Interviewer: The target is a beta-hydroxyacyl-(acyl-carrier-protein) dehydratase of the FabA/FabZ family, from Hallella multisaccharivorax. Enzymes of this family remove water during fatty acid synthesis.
The target sequence, possibly one domain of the protein, is: MMNILKNLLYKIDSNEASHDNTIFHIALIKDSWIYRAHFPGNPVTPGVCIVQTALELLEQIINCELEITEVKDIRFLHILSPVACPKVDFVFTTIINTGGDISTMVNVMKNNTTFAQLSFTARNIPNKEAK
The starting binder, a minibinder of 92 residues, is: MLSKEEVWEELDNLGLEIAMSTSKEERKEILKEAIKLMKENGIKYAIAYYYRFSGGDDGDKIVLFFVLAENEESVKKMAKLFKFYKFIIKVD
What does the site look like?

Designer: It is largely oily, with polar edges. One part is a target helix running from G47 to L55, where V48, C49, V51 and Q52 are exposed. Beside it lies a strand from I68 to F76, which mixes oily residues with the charged E70, K72 and R75. Around these sit W33, the loop residues H38, F39, N42, V44, T45 and P46, and the M1, I4 and L5 end of the chain. The binder covers this with its first helix, its strands, and a third helix that leads into a tail. All the structures and all the gains and losses we discuss are computed estimates, not measurements.

Interviewer: The starting design is the first reference. The first variant carries E5D, Y49L and F82Y. What do those residues do beforehand?

Designer: The binder's E5, on helix 1, lies against the target's F39 and hydrogen-bonds to N42. Y49, on strand 1, contacts V48. F82, in the tail, sits among I4, L5, V48, C49 and Q52. With all three mutations, predicted binding is reduced, so the reference stays. The model doesn't settle on a reliable bound arrangement, so there are no new contacts to read. One possible reason is that F82Y brings a polar hydroxyl into a mostly oily pocket, but the three changes can't be separated.

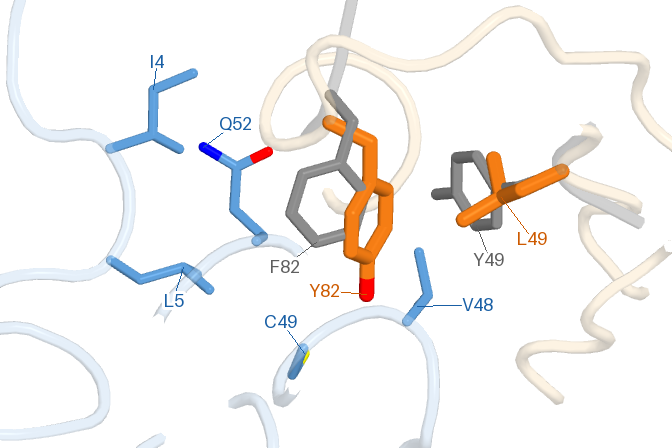
Y49L and F82Y in close-up, with the old side chains in gray, the new ones in orange and the target's I4, L5, V48, C49 and Q52 in blue. Each close-up shows one of several predicted models, with close polar atoms joined by dashes; the discussion ignores those that don't recur across predictions.

Interviewer: Next, E9W on helix 1 and V67R on strand 2. What is at stake there?

Designer: The binder's E9 contacts the target's I79, and V67 contacts H38. This variant is predicted to bind more weakly than the reference, and again no dependable pose emerges. Both mutations bring in much larger side chains, which may be hard to fit, though that is only an inference.

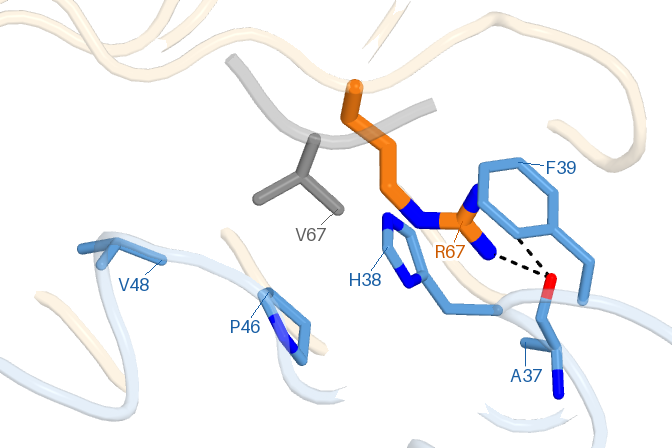
V67R in close-up, with the target's A37, H38, F39, P46 and V48.

Interviewer: E5D returns, this time with K77R on helix 3. Aspartate keeps the charge, and so does arginine. Does that make them safe?

Designer: Not according to the predictions. E5 starts with its F39 contact and its hydrogen bond to N42, while the binder's K77 lies against the target's W33. The pair is expected to hurt binding, and the reference is kept. The bound pose is too uncertain to show what replaces those contacts. Aspartate is shorter than glutamate, so it may reach N42 less well.

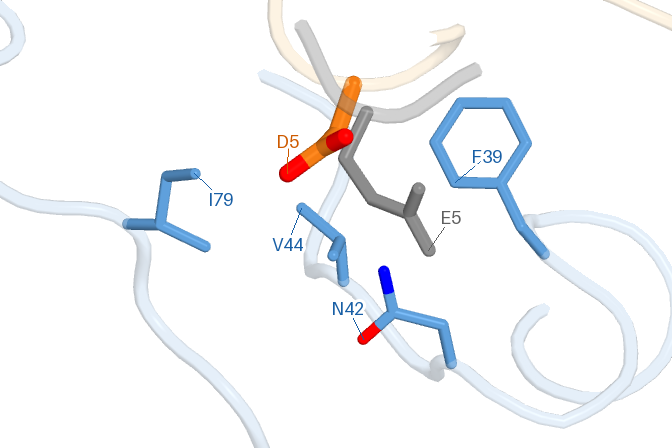
E5D in close-up, with the target's F39, N42, V44 and I79.

Interviewer: Now two tyrosines: F65Y on strand 2 and L81Y on helix 3. What do the original residues touch?

Designer: Oily surface, mostly. The binder's F65 contacts V48, V51, I74 and F76 on the target, and L81 contacts I4, L5, W33 and I34. Predicted binding is weaker with the two tyrosines, and the model offers no trustworthy pose. Each mutation adds a hydroxyl in oily surroundings, which is a plausible cost.

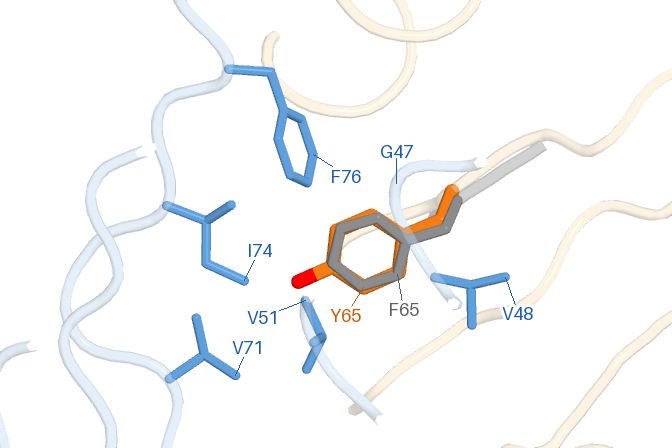
F65Y in close-up, with the target's G47, V48, V51, V71, I74 and F76.

Interviewer: The next variant has W8Y on helix 1 and E70L in a loop. The tryptophan looks well used.

Designer: It is. The binder's W8 touches H38, F39, V44, T45 and P46, while E70 touches the target's P40. Even so, predicted binding is improved, and the variant carrying Y8 and L70 becomes the reference. Y8 now keeps only F39, and L70 has just a faint contact with P40. The contacts shrink, so they don't explain the gain.

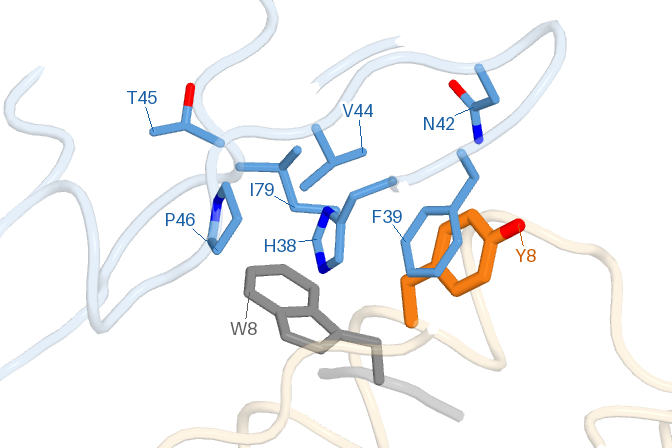
W8Y in close-up, with the target's H38, F39, N42, V44, T45, P46 and I79.

Interviewer: On that new reference, V63F on strand 2 and K77W on helix 3 both add aromatic bulk. What happens?

Designer: Beforehand, the binder's V63 contacts the target's V71, and K77 contacts W33. The combination is predicted to be deleterious, so neither mutation is kept. F63 moves its contact to I74, W77 reaches both L8 and W33, and F82 loses I4. The list of contacts hardly shrinks, so it gives no clear reason for the loss.

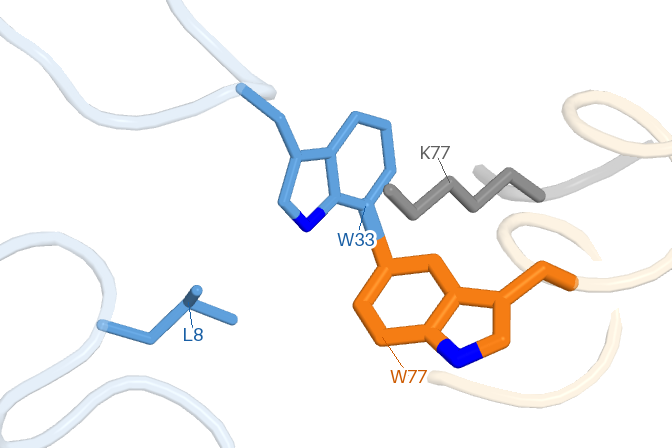
K77W in close-up, with the target's L8 and W33.

Interviewer: Then come three at once: E5V on helix 1, with F65W and V67E on strand 2. One mutation removes a negative charge and another adds one.

Designer: In this reference, the binder's E5 touches and hydrogen-bonds the target's N42. F65 covers G47, V48, V51, I74 and F76, and V67 contacts H38. Together the three mutations are predicted to tighten binding by a large margin, and all are carried forward. V5 now meets F39 and I79. W65 keeps V51, I74 and F76. E67 contacts P46, G47 and V48, and its side chain hydrogen-bonds to the backbone of G47 and V48. Those new bonds are a likely contributor, but nothing here isolates one mutation from the others.

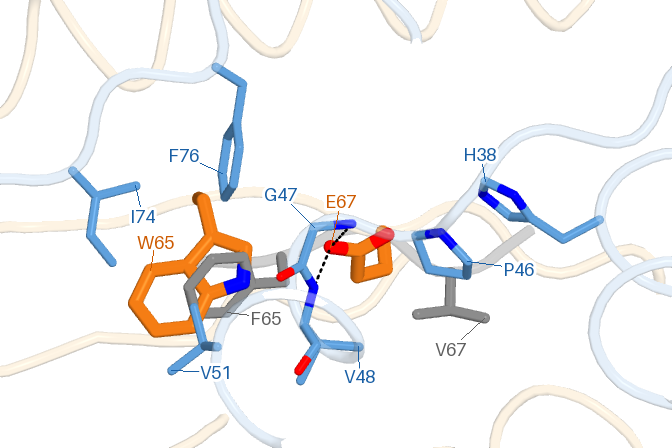
F65W and V67E in close-up, with the target's H38, P46, G47, V48, V51, I74 and F76.

Interviewer: That makes E67 interesting. The following variant has E67F, together with S54N in the loop after strand 1.

Designer: S54 matters too: its backbone hydrogen-bonds to the target's E70. Predicted binding is much weaker with this pair, and the reference is unchanged. The whole pose shifts, and neither F67 nor N54 holds a steady contact with the target. Y51 also loses T69 and V71. Phenylalanine can't replace the hydrogen bonds made by E67's side chain, which may be part of the cost.

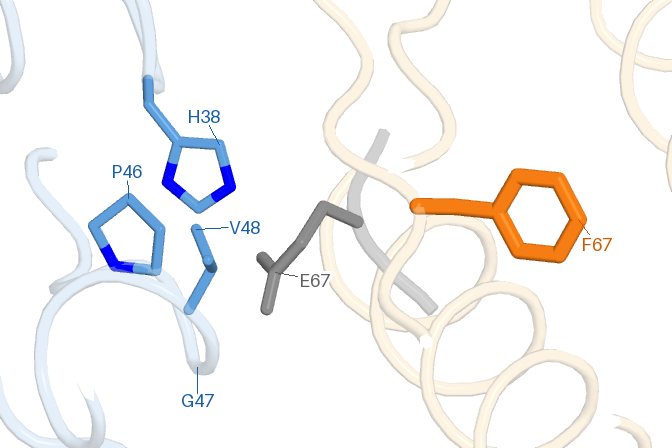
E67F in close-up, with the target's H38, P46, G47 and V48.

Interviewer: Y51A and F53K both fall on strand 1. What do they replace?

Designer: They replace two broad contacts with the target's strand. The binder's Y51 spans I68, T69, E70 and V71, and F53 covers E70, V71 and K72. The double variant is predicted to bind more weakly, so both original residues remain. A51 only grazes V71, and K53 has slight contact with V71 and K72. R52 picks up E70 and a backbone bond with V71, but that doesn't make up for the loss. Alanine is simply too small to cover what tyrosine covers, and lysine places a positive charge near K72.

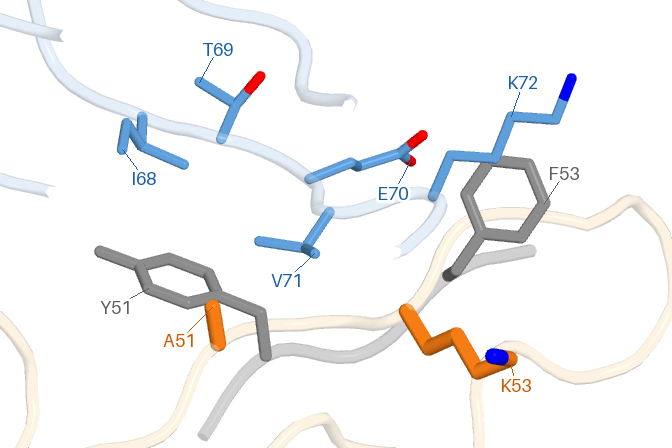
Y51A and F53K in close-up, with the target's I68, T69, E70, V71 and K72.

Interviewer: Position 53 comes up again as F53W, alongside F82E in the tail.

Designer: F53 still covers E70, V71 and K72, and F82 still sits with I4, L5, V48, C49 and Q52. The predicted loss is large, and the reference holds. No firm bound pose comes out, so new contacts can't be described. The likelier culprit is F82E, which would put a negative charge among mostly oily residues, though F53W can't be cleared.

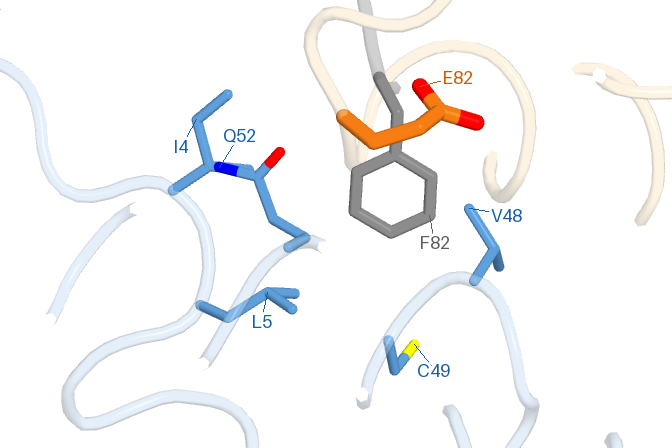
F82E in close-up, with the target's I4, L5, V48, C49 and Q52.

Interviewer: Next, Y49F on strand 1 and L70P in the loop. The first only removes a hydroxyl.

Designer: Yes, and the binder's Y49 contacts the target's V48, while L70 has its contact at P40. This variant is expected to help, and F49 and P70 both enter the reference. F49 still contacts V48, P70 has no lasting contact, K83 gains M1, and F82 loses I4. A ring without a hydroxyl may suit oily V48 better, but the two mutations are not separated.

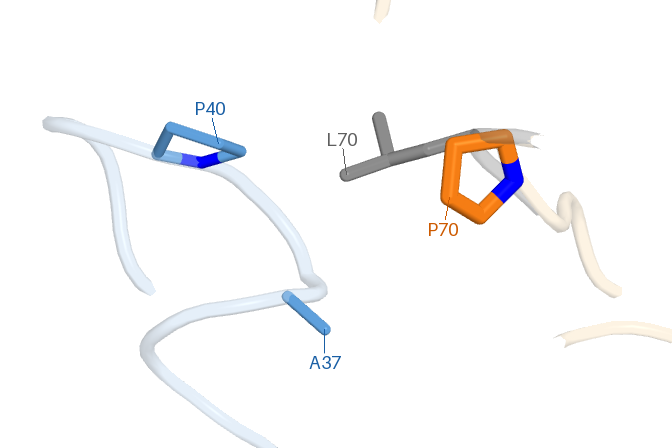
L70P in close-up, with the target's A37 and P40.

Interviewer: The next variant combines L16H on helix 1, Y51F on strand 1 and L81F on helix 3. Y51F also removes just a hydroxyl.

Designer: The binder's L16 touches the target's R75, Y51 spans I68 to V71, and L81 touches I4. Here predicted binding is reduced sharply, and none of the three is kept. F81 actually gains contacts, reaching I4, L5, L8 and W33. However, H16 only just meets R75, F51 keeps I68 and V71 but loses T69 and E70, and S54 loses its hydrogen bonds to E70. The weakened hold around E70 probably matters more than the extra contacts at F81.

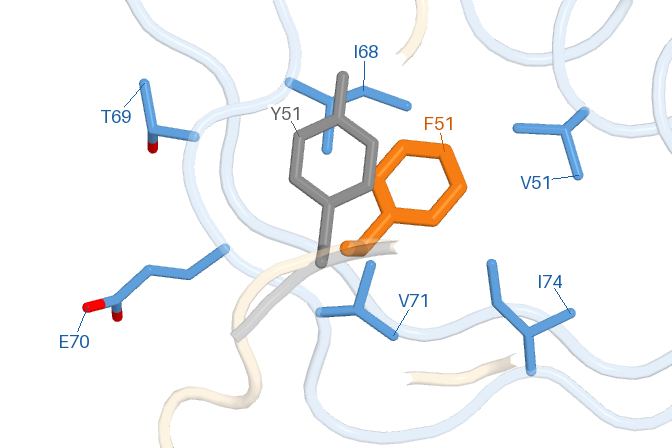
Y51F in close-up, with the target's V51, I68, T69, E70, V71 and I74.

Interviewer: Now D12N on helix 1, D60E in a loop and K77R on helix 3. These look like conservative swaps.

Designer: They are mild on paper. The binder's D12 contacts the target's F76, D60 has no steady contact, and K77 contacts W33. Still, the variant is predicted to be deleterious, and the reference stands. N12 keeps F76 and E60 remains free, but R77 loses W33 and K83 loses M1. Those two losses fit the result without proving the cause.

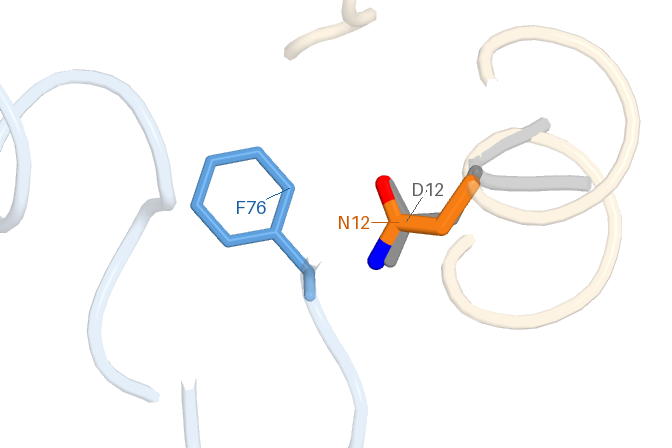
D12N in close-up, with the target's F76.

Interviewer: K4R on helix 1 and F53S on strand 1 come next. Serine seems a drastic replacement for phenylalanine.

Designer: In size, it is. The binder's K4 lies on the target's F39, and F53 covers E70, V71 and K72. Yet predicted binding is essentially unchanged, and the reference is kept. R4 holds F39 as before. S53 has a side-chain hydrogen bond to the backbone of V71, which may offset the lost ring.

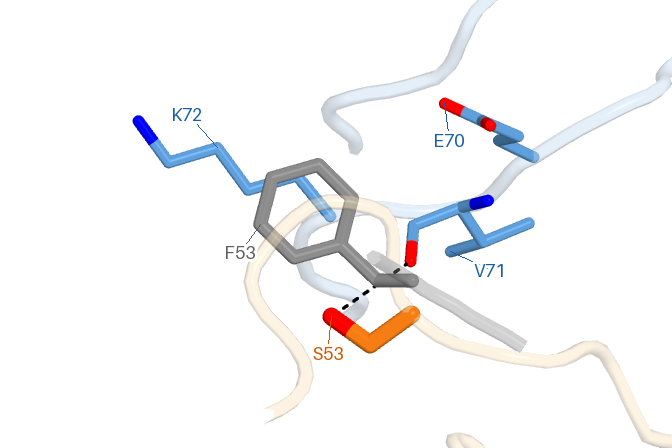
F53S in close-up, with the target's E70, V71 and K72.

Interviewer: The next variant has F49Y, which restores the original tyrosine, plus G55E in a loop and E67A on strand 2.

Designer: The binder's F49 contacts V48, G55 lightly touches the target's E70, and E67 holds P46, G47 and V48 with its contacts and hydrogen bonds. The trio is predicted to bind more weakly, and no change is adopted. Y49 still contacts V48, E55 has no steady partner, and A67 only brushes H38 and P46. Alanine has no polar group to keep the hydrogen bonds of E67, a reasonable explanation for at least part of the loss.

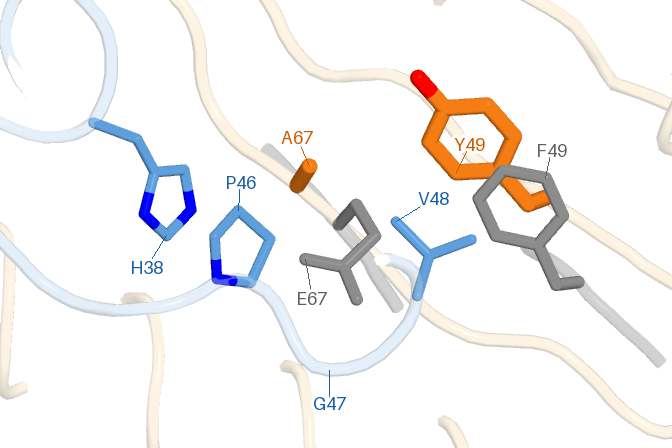
F49Y and E67A in close-up, with the target's H38, P46, G47 and V48.

Interviewer: Position 67 is tested again as E67N, with Y51R on strand 1 and K77A on helix 3.

Designer: All three original residues are in use: E67 at P46, G47 and V48, Y51 along I68 to V71, and K77 at W33. The combination is expected to hurt binding badly, so the reference is retained. The model finds no convincing pose. Asparagine is polar but shorter than glutamate, so it may not reach the same partners.

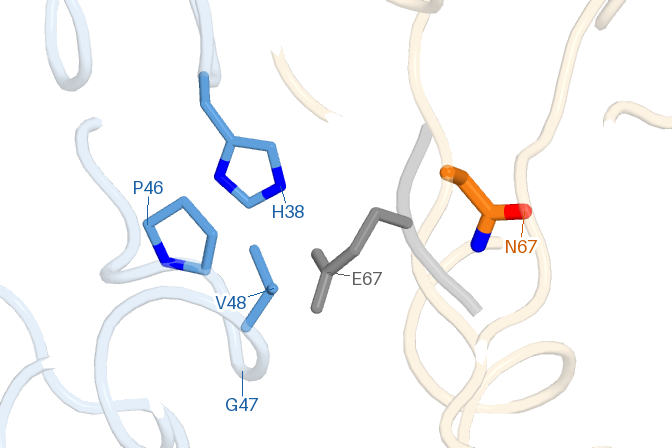
E67N in close-up, laid onto the reference's pose, with the target's H38, P46, G47 and V48.

Interviewer: And F49I on strand 1, G55D in the loop and F84Y in the tail?

Designer: The binder's F49 contacts V48, G55 grazes E70, and F84 covers V48, V51, Q52 and I68 on the target. Predicted binding is far weaker, and all three mutations are dropped. Once more there is no reliable pose. G55D would put a negative charge near the target's E70, which is also negative, so repulsion may contribute.

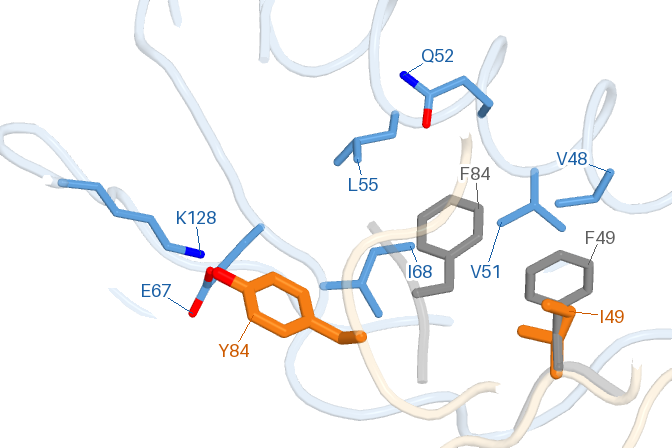
F49I and F84Y in close-up, laid onto the reference's pose, with the target's V48, V51, Q52, L55, E67, I68 and K128.

Interviewer: Which design stands at the end, and how does it differ from the start?

Designer: The best is the variant that brought in F49 and P70. Relative to the start it carries E5V, W8Y, Y49F, F65W, V67E and E70P, and it is predicted to bind far more tightly.
The final sequence is: MLSKVEVYEELDNLGLEIAMSTSKEERKEILKEAIKLMKENGIKYAIAFYYRFSGGDDGDKIVLWFELAPNEESVKKMAKLFKFYKFIIKVD

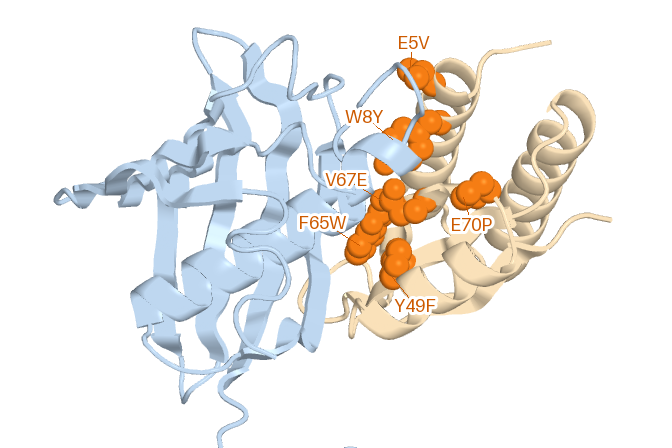
The whole final complex, with the target in pale blue, the binder in pale orange and the side chains that differ from the start as orange spheres.

Interviewer: So what does this target want from a binder?

Designer: The predictions favor oily side chains over the oily surface, and a few well-placed polar ones at its edges. Every variant changes at least two residues, so each lesson carries some doubt.

On strand 2, glutamate at 67 looks valuable for its side-chain bonds to the backbone of G47 and V48. Arginine, phenylalanine, alanine and asparagine there all appear in weaker variants. Tryptophan at 65 belongs to the strongest gain, while tyrosine there comes with a loss.

On strand 1, position 49 favors an aromatic ring against V48, preferably phenylalanine, since leucine and isoleucine both occur in losing combinations. Tyrosine at 51 is worth keeping along I68 to V71, as alanine, phenylalanine and arginine all coincide with losses. Position 53 is less strict: serine is tolerated alongside K4R, but lysine and tryptophan sit in weaker variants. The backbone bond from S54 to E70 is also worth protecting.

In the tail, phenylalanine at 82 and 84 suits the largely oily surface around V48. On helix 3, the predictions favor leaving K77 and L81 alone. On helix 1, valine at 5 and tyrosine at 8 both arrive with gains, though neither is tested alone.

What to avoid is a charge or an extra hydroxyl in the oily pockets, an added acid at 55 near E70, and the assumption that more contacts mean tighter binding. W8Y with E70L loses contacts and is predicted to improve, while L81F gains them in a variant predicted to be much worse.